The target is the bacterial endoribonuclease YbeY.

Target sequence: MSDNTFSLSSTIAHYPTFPYREMKDAILGKKYELSVAFVGTARAQKLNVAYRQKTYVPNVLSFPLDDAHGEIYLCPEIAYPEAKDFNLTKDGYIAFLFIHGLLHLKGHDHGATMEALEQRYMKRFNIA

Starting minibinder sequence: MTEEERLAELILRALERLLPEEAERIEVEEITPEGITFRVRLRSEPPGYMSWALRVEDGRVFRATLGPVEGRVARVYVELNR

The two are predicted to dock like this:
């Protein structure tokens, strides 16, 4: 049975292979409706309305549309060069950013608890 | 002055360069060993949570996240641990 609780799209040619639906279900639950999009730098910058006239481009954006619906946008073009600064592989950093976005949609704020959850899910899904 | 307080000054200067129209409206809200929270008065409502890699003057890179937002006030959380 196809359901509407997870969709993944891409405007870019390549993005890493991970069990994105499984990761979403583990963190947000099966009933949460999530749309994930992989986008290029120009699209990511346009989504960043707060910094339209800046050169910085977000690597992940998370939009909580309501309590059970959300969107995540990921930009590998920006994220990949940054991975070494955080001691992750390029693909691992994309998966980390996805987990990070999921935890924000779940309602977590930053701090030791969110950092511990990020590491727990990284380990659970064998992400490096 | 603690190391986190010194980092807060470096990070604040980096945020002010990124947000020149809001520079005078960026305040340190909380400093902990895990991270620093800044309160920012924005000119427009951001669409949600946005994260990026913030490079400061001495070359260090920190993960920064903008959100949550209430009206024109948002928080930027800057992680001090990798």
């Amino acid at each position: 049975m196809s359901d509407n609780t997870f969709s993944l799209s891409s405007t870019i040619a390549h993005y890493p292979t991970f069990p994105y639906r499984e990761m979403k279900d583990a963190i947000l639950g099966k009933k949460y409706e999530l749309s994930v999009a992989f986008v290029g730098t120009a699209r990511a910058q346009k989504l960043n309305v707060a910094y339209r006239q800046k050169t910085y481009v977000p690597n992940v954006l998370s939009f909580p549309l309501d309590d059970a619906h959300g969107e995540i946008y990921l930009c590998p073009e920006i994220a990949y060069p940054e991975a070494k600064d955080f001691n992750l592989t390029k693909d691992g950093y994309i998966a980390f950013l996805f987990i990070h976005g999921l935890l924000h949609l779940k309602g977590h704020d930053h701090g030791a608890t969110m950092e511990a959850l990020e590491q727990r899910y990284m380990k659970r899904f064998n992400i490096a | 002055m603690t190391e986190e307080e010194r980092l807060a000054e470096l990070i604040l200067r980096a945020l002010e360069r990124l947000l020149p129209e809001e520079a005078e409206r960026i305040e340190v809200e909380e400093i902990t060993p895990e991270g620093i929270t800044f309160r920012v008065r924005l000119r427009s409502e951001p669409p949600g949570y946005m994260s990026w890699a913030l490079r400061v003057e001495d070359g260090r890179v920190f993960r920064a996240t903008l959100g949550p937002v209430e009206g024109r006030v948002a928080r930027v959380y800057v992680e001090l641990n990798r």

All structures and changes in binding described here are computed predictions, not laboratory measurements.

The first variant mutates the binder's Glu21 to Trp and Tyr49 to Arg, and its predicted effect is to reduce binding greatly. In the starting design, loop residue Glu21 only grazes the target's Gln53. Tyr49, on the binder's third strand, pairs backbone to backbone with target Ser62 and rests against target His104. The variant has no reliable bound structure. Losing the aromatic ring is a plausible cause, but the two mutations cannot be separated, and neither is kept.

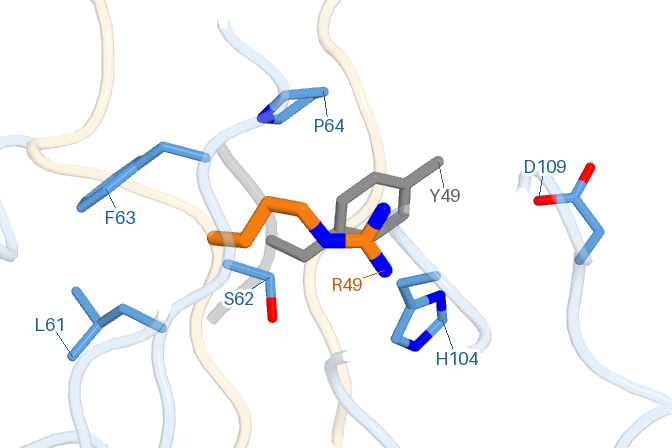
Tyr49 to Arg, overlaid on the earlier design's pose near target Ser62, Pro64 and His104, with the old side chain gray, the new one orange and target residues blue. Only one of the repeated predictions is pictured each time, with dashes for its possible hydrogen bonds; the description keeps to bonds found in a majority of the models.

Should the binder's Glu45 be mutated to Ile, predicted recognition of the target will be about the same. This loop glutamate just brushes target Val49, and isoleucine finds no lasting contact. A hydrophobic side chain seems to offer little without a surface to lie against. Glu45 stays.

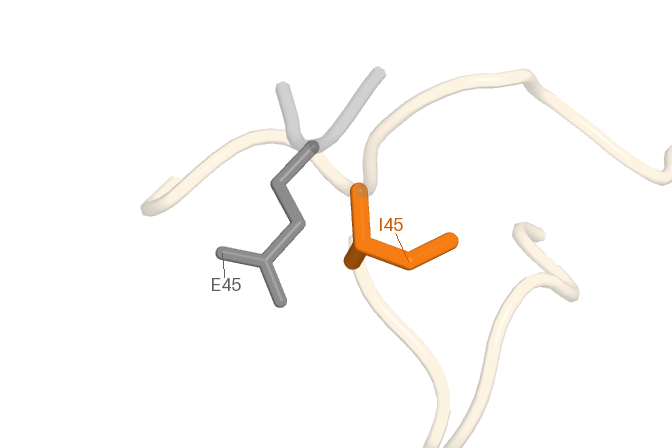
Glu45 to Ile, with no target residue near enough to be drawn.

Binding is next evaluated for Glu21 to Leu with Arg82 to Tyr, which together hurt it in the prediction. These binder loop residues lie at the fringe of the interface, near target Gln53 and Asn87 respectively, and neither replacement holds a contact. Exchanging exposed charges for less polar groups may be unfavorable, but such faint contacts do not explain the loss. The pair is discarded.

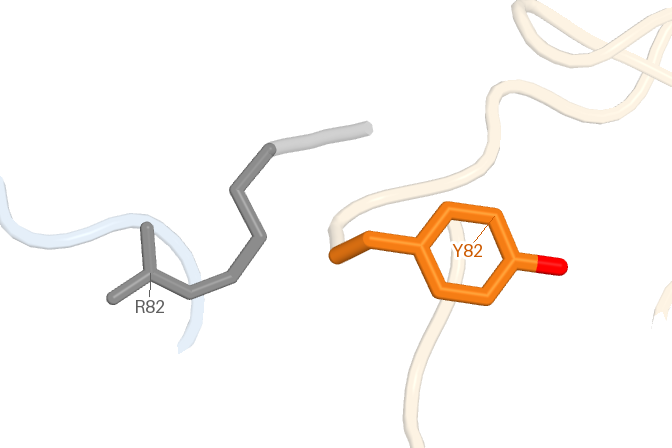
Arg82 to Tyr, with the old binder overlaid on the new pose and no target residue in drawing range.

Mutating the binder's Asn81 to Ala is expected to leave binding essentially as is. Alanine gives up this loop residue's marginal contact with target Glu115, which apparently contributes little. The starting sequence remains the best design so far.

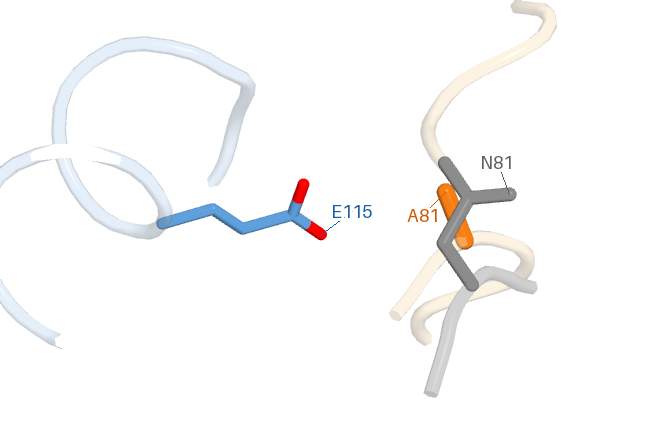
Asn81 to Ala, shown with target Glu115.

Calculations indicate that Leu18 to Arg with Arg63 to Lys strongly disfavors complex formation. Leu18, in the binder's first helix, packs against target Tyr56, while Arg63, on its fourth strand, lies against target Phe86 and Phe96. No dependable complex emerges after the mutations. One puts a charge at a hydrophobic contact, and the other keeps its charge but loses the flat guanidinium group that suits aromatic rings. Either could be responsible, and both are dropped.

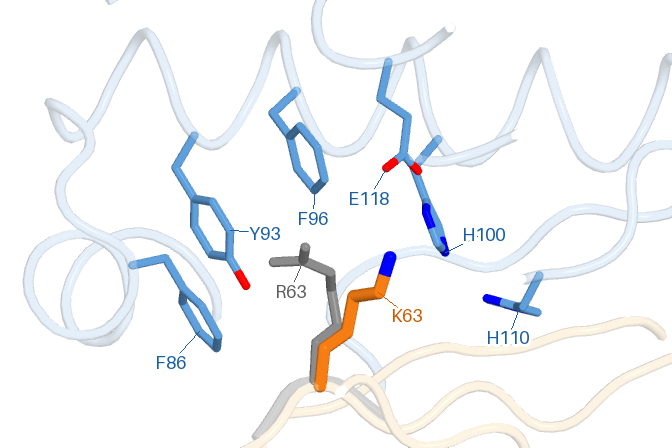
Arg63 to Lys, overlaid on the earlier design's pose near target Phe86, Tyr93, Phe96 and His100.

What the binder mutation Glu21 to Gln does is leave predicted binding much as it was. The slight contact with target Gln53 fades, suggesting that neither it nor the negative charge matters much. The mutation is not retained.

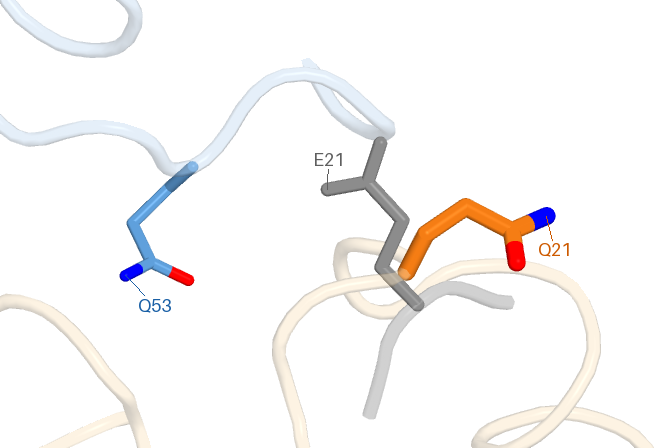
Glu21 to Gln, shown with target Gln53.

Should the binder's Leu18 become Val, recognition of the target is predicted to improve. Leucine packs against target Tyr56, whereas the shorter valine only skims Thr55 and Tyr56. Elsewhere, binder Glu34 gains contact with target Glu115. The smaller side chain may let the binder settle differently, although the lighter local packing does not itself explain a gain. This variant becomes the best design so far.

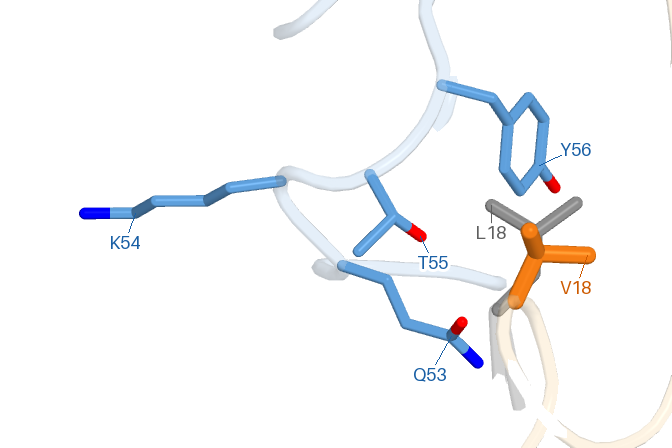
Leu18 to Val, shown with target Gln53, Lys54, Thr55 and Tyr56.

Evaluated on this new background, Arg17 to Asp with Glu22 to Phe severely hurts predicted binding. The binder's helical Arg17 scarcely reaches target Thr55, and its loop residue Glu22 has no persistent partner, yet the variant cannot be placed on the target with confidence. The charge reversal or the added aromatic group might disturb the helix and loop, but the contacts leave the cause open. Neither mutation is carried forward.

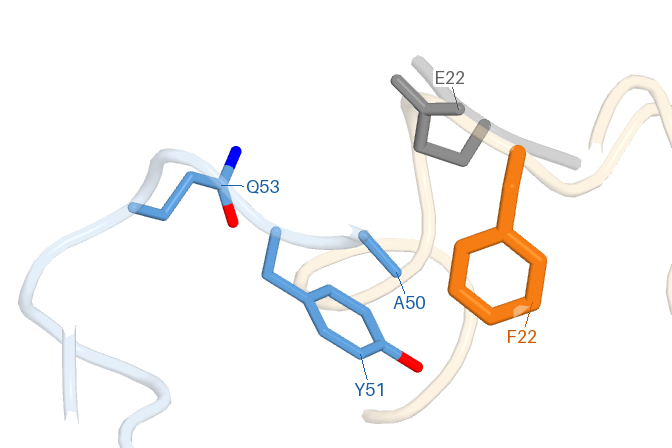
Glu22 to Phe, shown with target Ala50, Tyr51 and Gln53.

The combination of Glu34 to Gln and Met50 to Tyr is expected to improve binding. In a binder loop, Gln34 keeps the contacts with target Ala112 and Glu115 while removing a negative charge beside that glutamate. On the third strand, Met50 packs against target Asn48, Tyr51 and Leu61. Tyrosine gives up Tyr51 but adds Val49, Pro58 and Phe63, and binder Pro20 now meets target Ala50. Reduced repulsion and broader packing are both reasonable explanations, so neither mutation can take sole credit. Both join the best design so far.

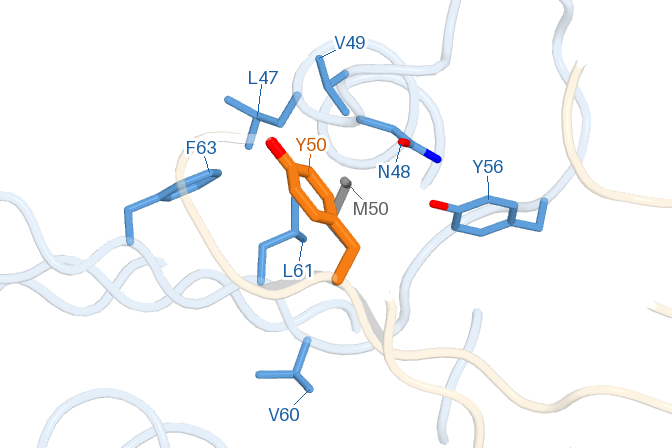
Met50 to Tyr, shown with target residues including Asn48, Val49, Leu61 and Phe63.

By calculation, Tyr50 to Ser with Tyr77 to Phe disfavors the complex. Binder Ser50 hydrogen-bonds to target Asn48, Arg52 and Tyr56 and still touches Leu61, but loses Val49, Pro58 and Phe63. On the binder's fifth strand, Phe77 packs against target His110 just as tyrosine does. Other contacts shift too: binder Glu22 gains a salt bridge to target Lys54, while binder Val18 loses a backbone hydrogen bond to target Thr55. The new polar contacts probably fail to repay the lost packing, though Phe77 may share the blame. Both tyrosines stay.

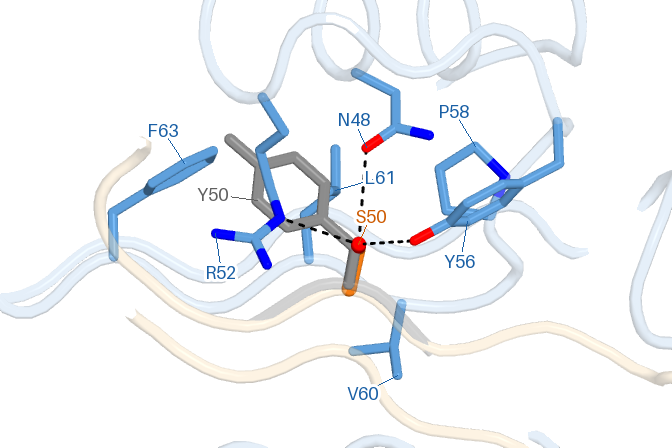
Tyr50 to Ser, shown with target residues including Asn48, Arg52, Tyr56 and Leu61.

The predicted effect of mutating the binder's Pro20 to Glu is to reduce binding. Proline packs against target Ala50, whereas glutamate merely grazes Gln53. Binder Val18 gains packing on target Tyr56, but the salt bridge from binder Arg55 to target Asp85 disappears. Proline restricts the backbone and may hold this loop in a useful shape, so the loss could go beyond its own contact. Pro20 is kept.

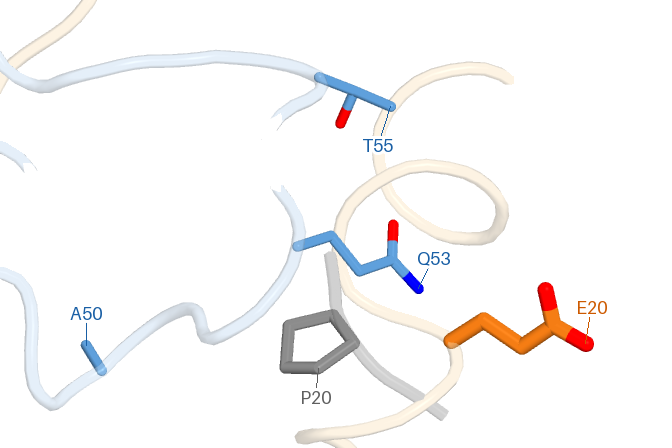
Pro20 to Glu, shown with target Ala50, Gln53 and Thr55.

Should the binder's Tyr50 be mutated to Phe, predicted recognition will deteriorate. The ring still meets target Asn48, Pro58, Leu61 and Phe63, but no longer Val49. The binder's Val18, Pro20 and Arg55 also lose their interactions with target Thr55, Ala50 and Asp85, respectively. Only a hydroxyl has been removed, so an aromatic ring alone seems insufficient. The hydroxyl may help seat the ring, although no specific hydrogen bond accounts for this. Tyr50 remains.

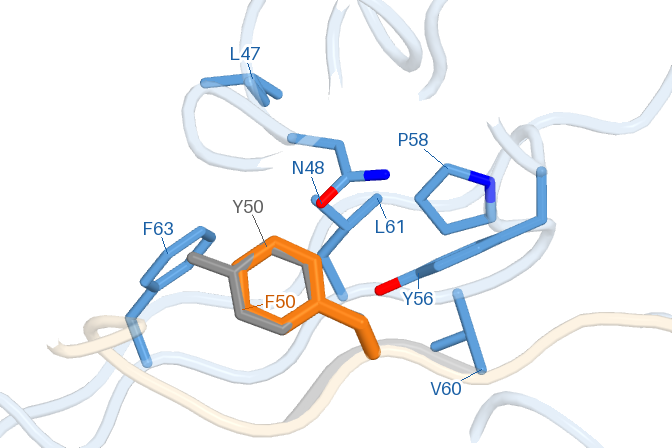
Tyr50 to Phe, shown with target residues including Asn48, Pro58, Leu61 and Phe63.

When binding is evaluated for the binder's Val69 to Glu, the mutation is predicted to help. Neither side chain at this fourth-strand position keeps contact with the target. Binder Val18 gains packing against target Tyr56, while binder Gln34 loses it against target Glu115. The effect is presumably indirect, and the contacts do not explain it. This variant becomes the best design so far.

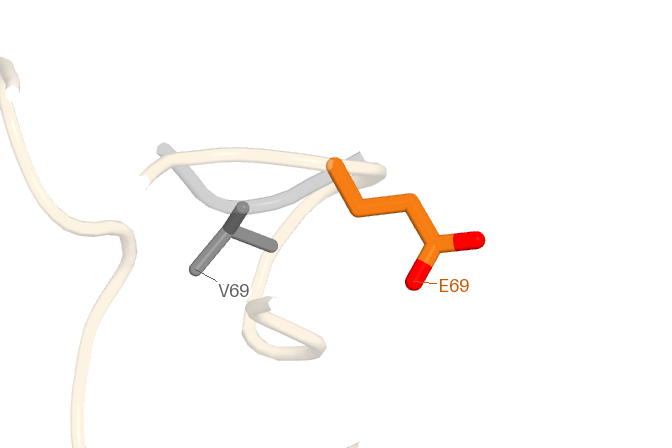
Val69 to Glu, with no target residue close enough to appear.

Mutating the binder's Arg55 to Met is expected to weaken binding. This third-strand arginine now only just reaches target Asp85, and methionine holds no contact at all. Binder Tyr50 also slips from target Val49, and binder Ala53 from target Phe86. Even a loose charge attraction may help position the strand, so Arg55 is retained.

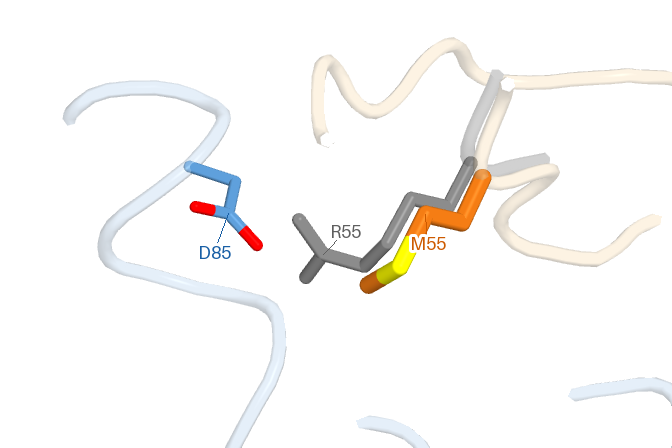
Arg55 to Met, shown with target Asp85.

Calculations indicate that the binder mutation Leu42 to Ile disfavors complex formation. In this loop, leucine packs against target Val49, while isoleucine meets Tyr51 instead. Binder Leu19 loses target Tyr56, and binder Tyr50 loses target Val49. Since the two side chains are equal in size, the position of the branch appears to matter. Leu42 stays.

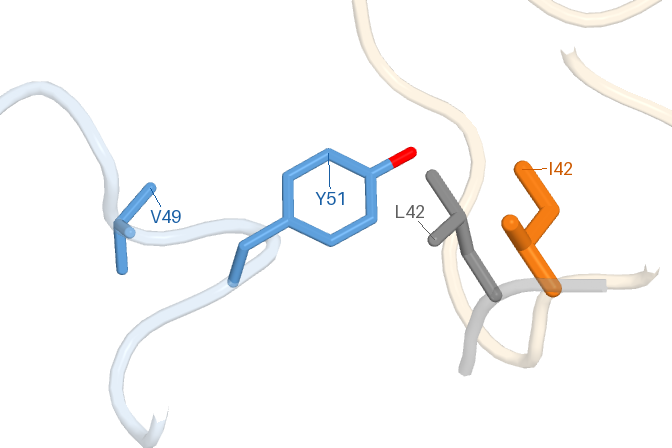
Leu42 to Ile, shown with target Val49 and Tyr51.

What Glu21 to Phe and Tyr49 to Trp do together is sharply reduce predicted binding. Binder position 21 has no stable contact before or after. Trp49 preserves the backbone pairing with target Ser62 and the packing on His104, adding packing on Ser62 and Pro64 and a hydrogen bond to His104. However, the binder's Leu19, Tyr50 and Ala53 lose target Tyr56, Pro58 and Phe86, respectively. The larger ring may gain locally while displacing the rest of the interface. Yet every variant with a hydrophobic residue at 21 also fares poorly, always alongside another mutation, so the cause is unresolved. Both mutations are discarded.

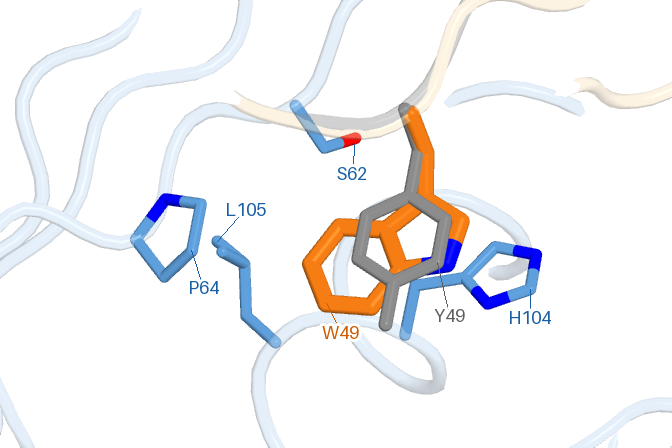
Tyr49 to Trp, shown with target Ser62, Pro64, His104 and Leu105.

The best design overall carries Leu18 to Val, Glu34 to Gln, Met50 to Tyr and Val69 to Glu. It is predicted to bind far better than the starting design, and its interface is modelled with confidence.

Final sequence: MTEEERLAELILRALERVLPEEAERIEVEEITPQGITFRVRLRSEPPGYYSWALRVEDGRVFRATLGPEEGRVARVYVELNR

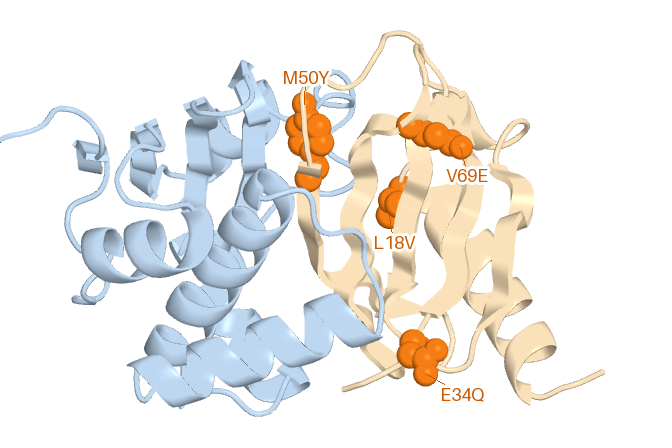
The final complex, with the target pale blue, the binder pale orange and side chains that differ from the start as orange spheres.

For this target, the predictions favor a binder strand that pairs with the target's own: binder Tyr49 with target Ser62, and binder Ser51 with target Asn59 and Val60. Between them, position 50 does best with tyrosine, spread across target Asn48, Val49, Pro58, Leu61 and Phe63. The binder's Val18, Leu19 and Trp52 supply hydrophobic cover for target Tyr56, and its Ala53, Val61 and Arg63 do the same for target Phe86. The target's histidines take small polar groups and rings: binder Ser51 and Thr65 hydrogen-bond to His100, Tyr49 packs on His104, and Tyr77 on His110. Many of these residues are never mutated alone, so their roles rest on the modelled structure.

Around this core, the predictions favor binder Pro20, Leu42, Glu69 and a positive charge at 55 near target Asp85. They argue against removing the hydroxyl of Tyr50 and, less certainly because the mutations come in pairs, against replacing Tyr49 or Arg63, charging position 18, or adding hydrophobic bulk to loop positions that hardly reach the target.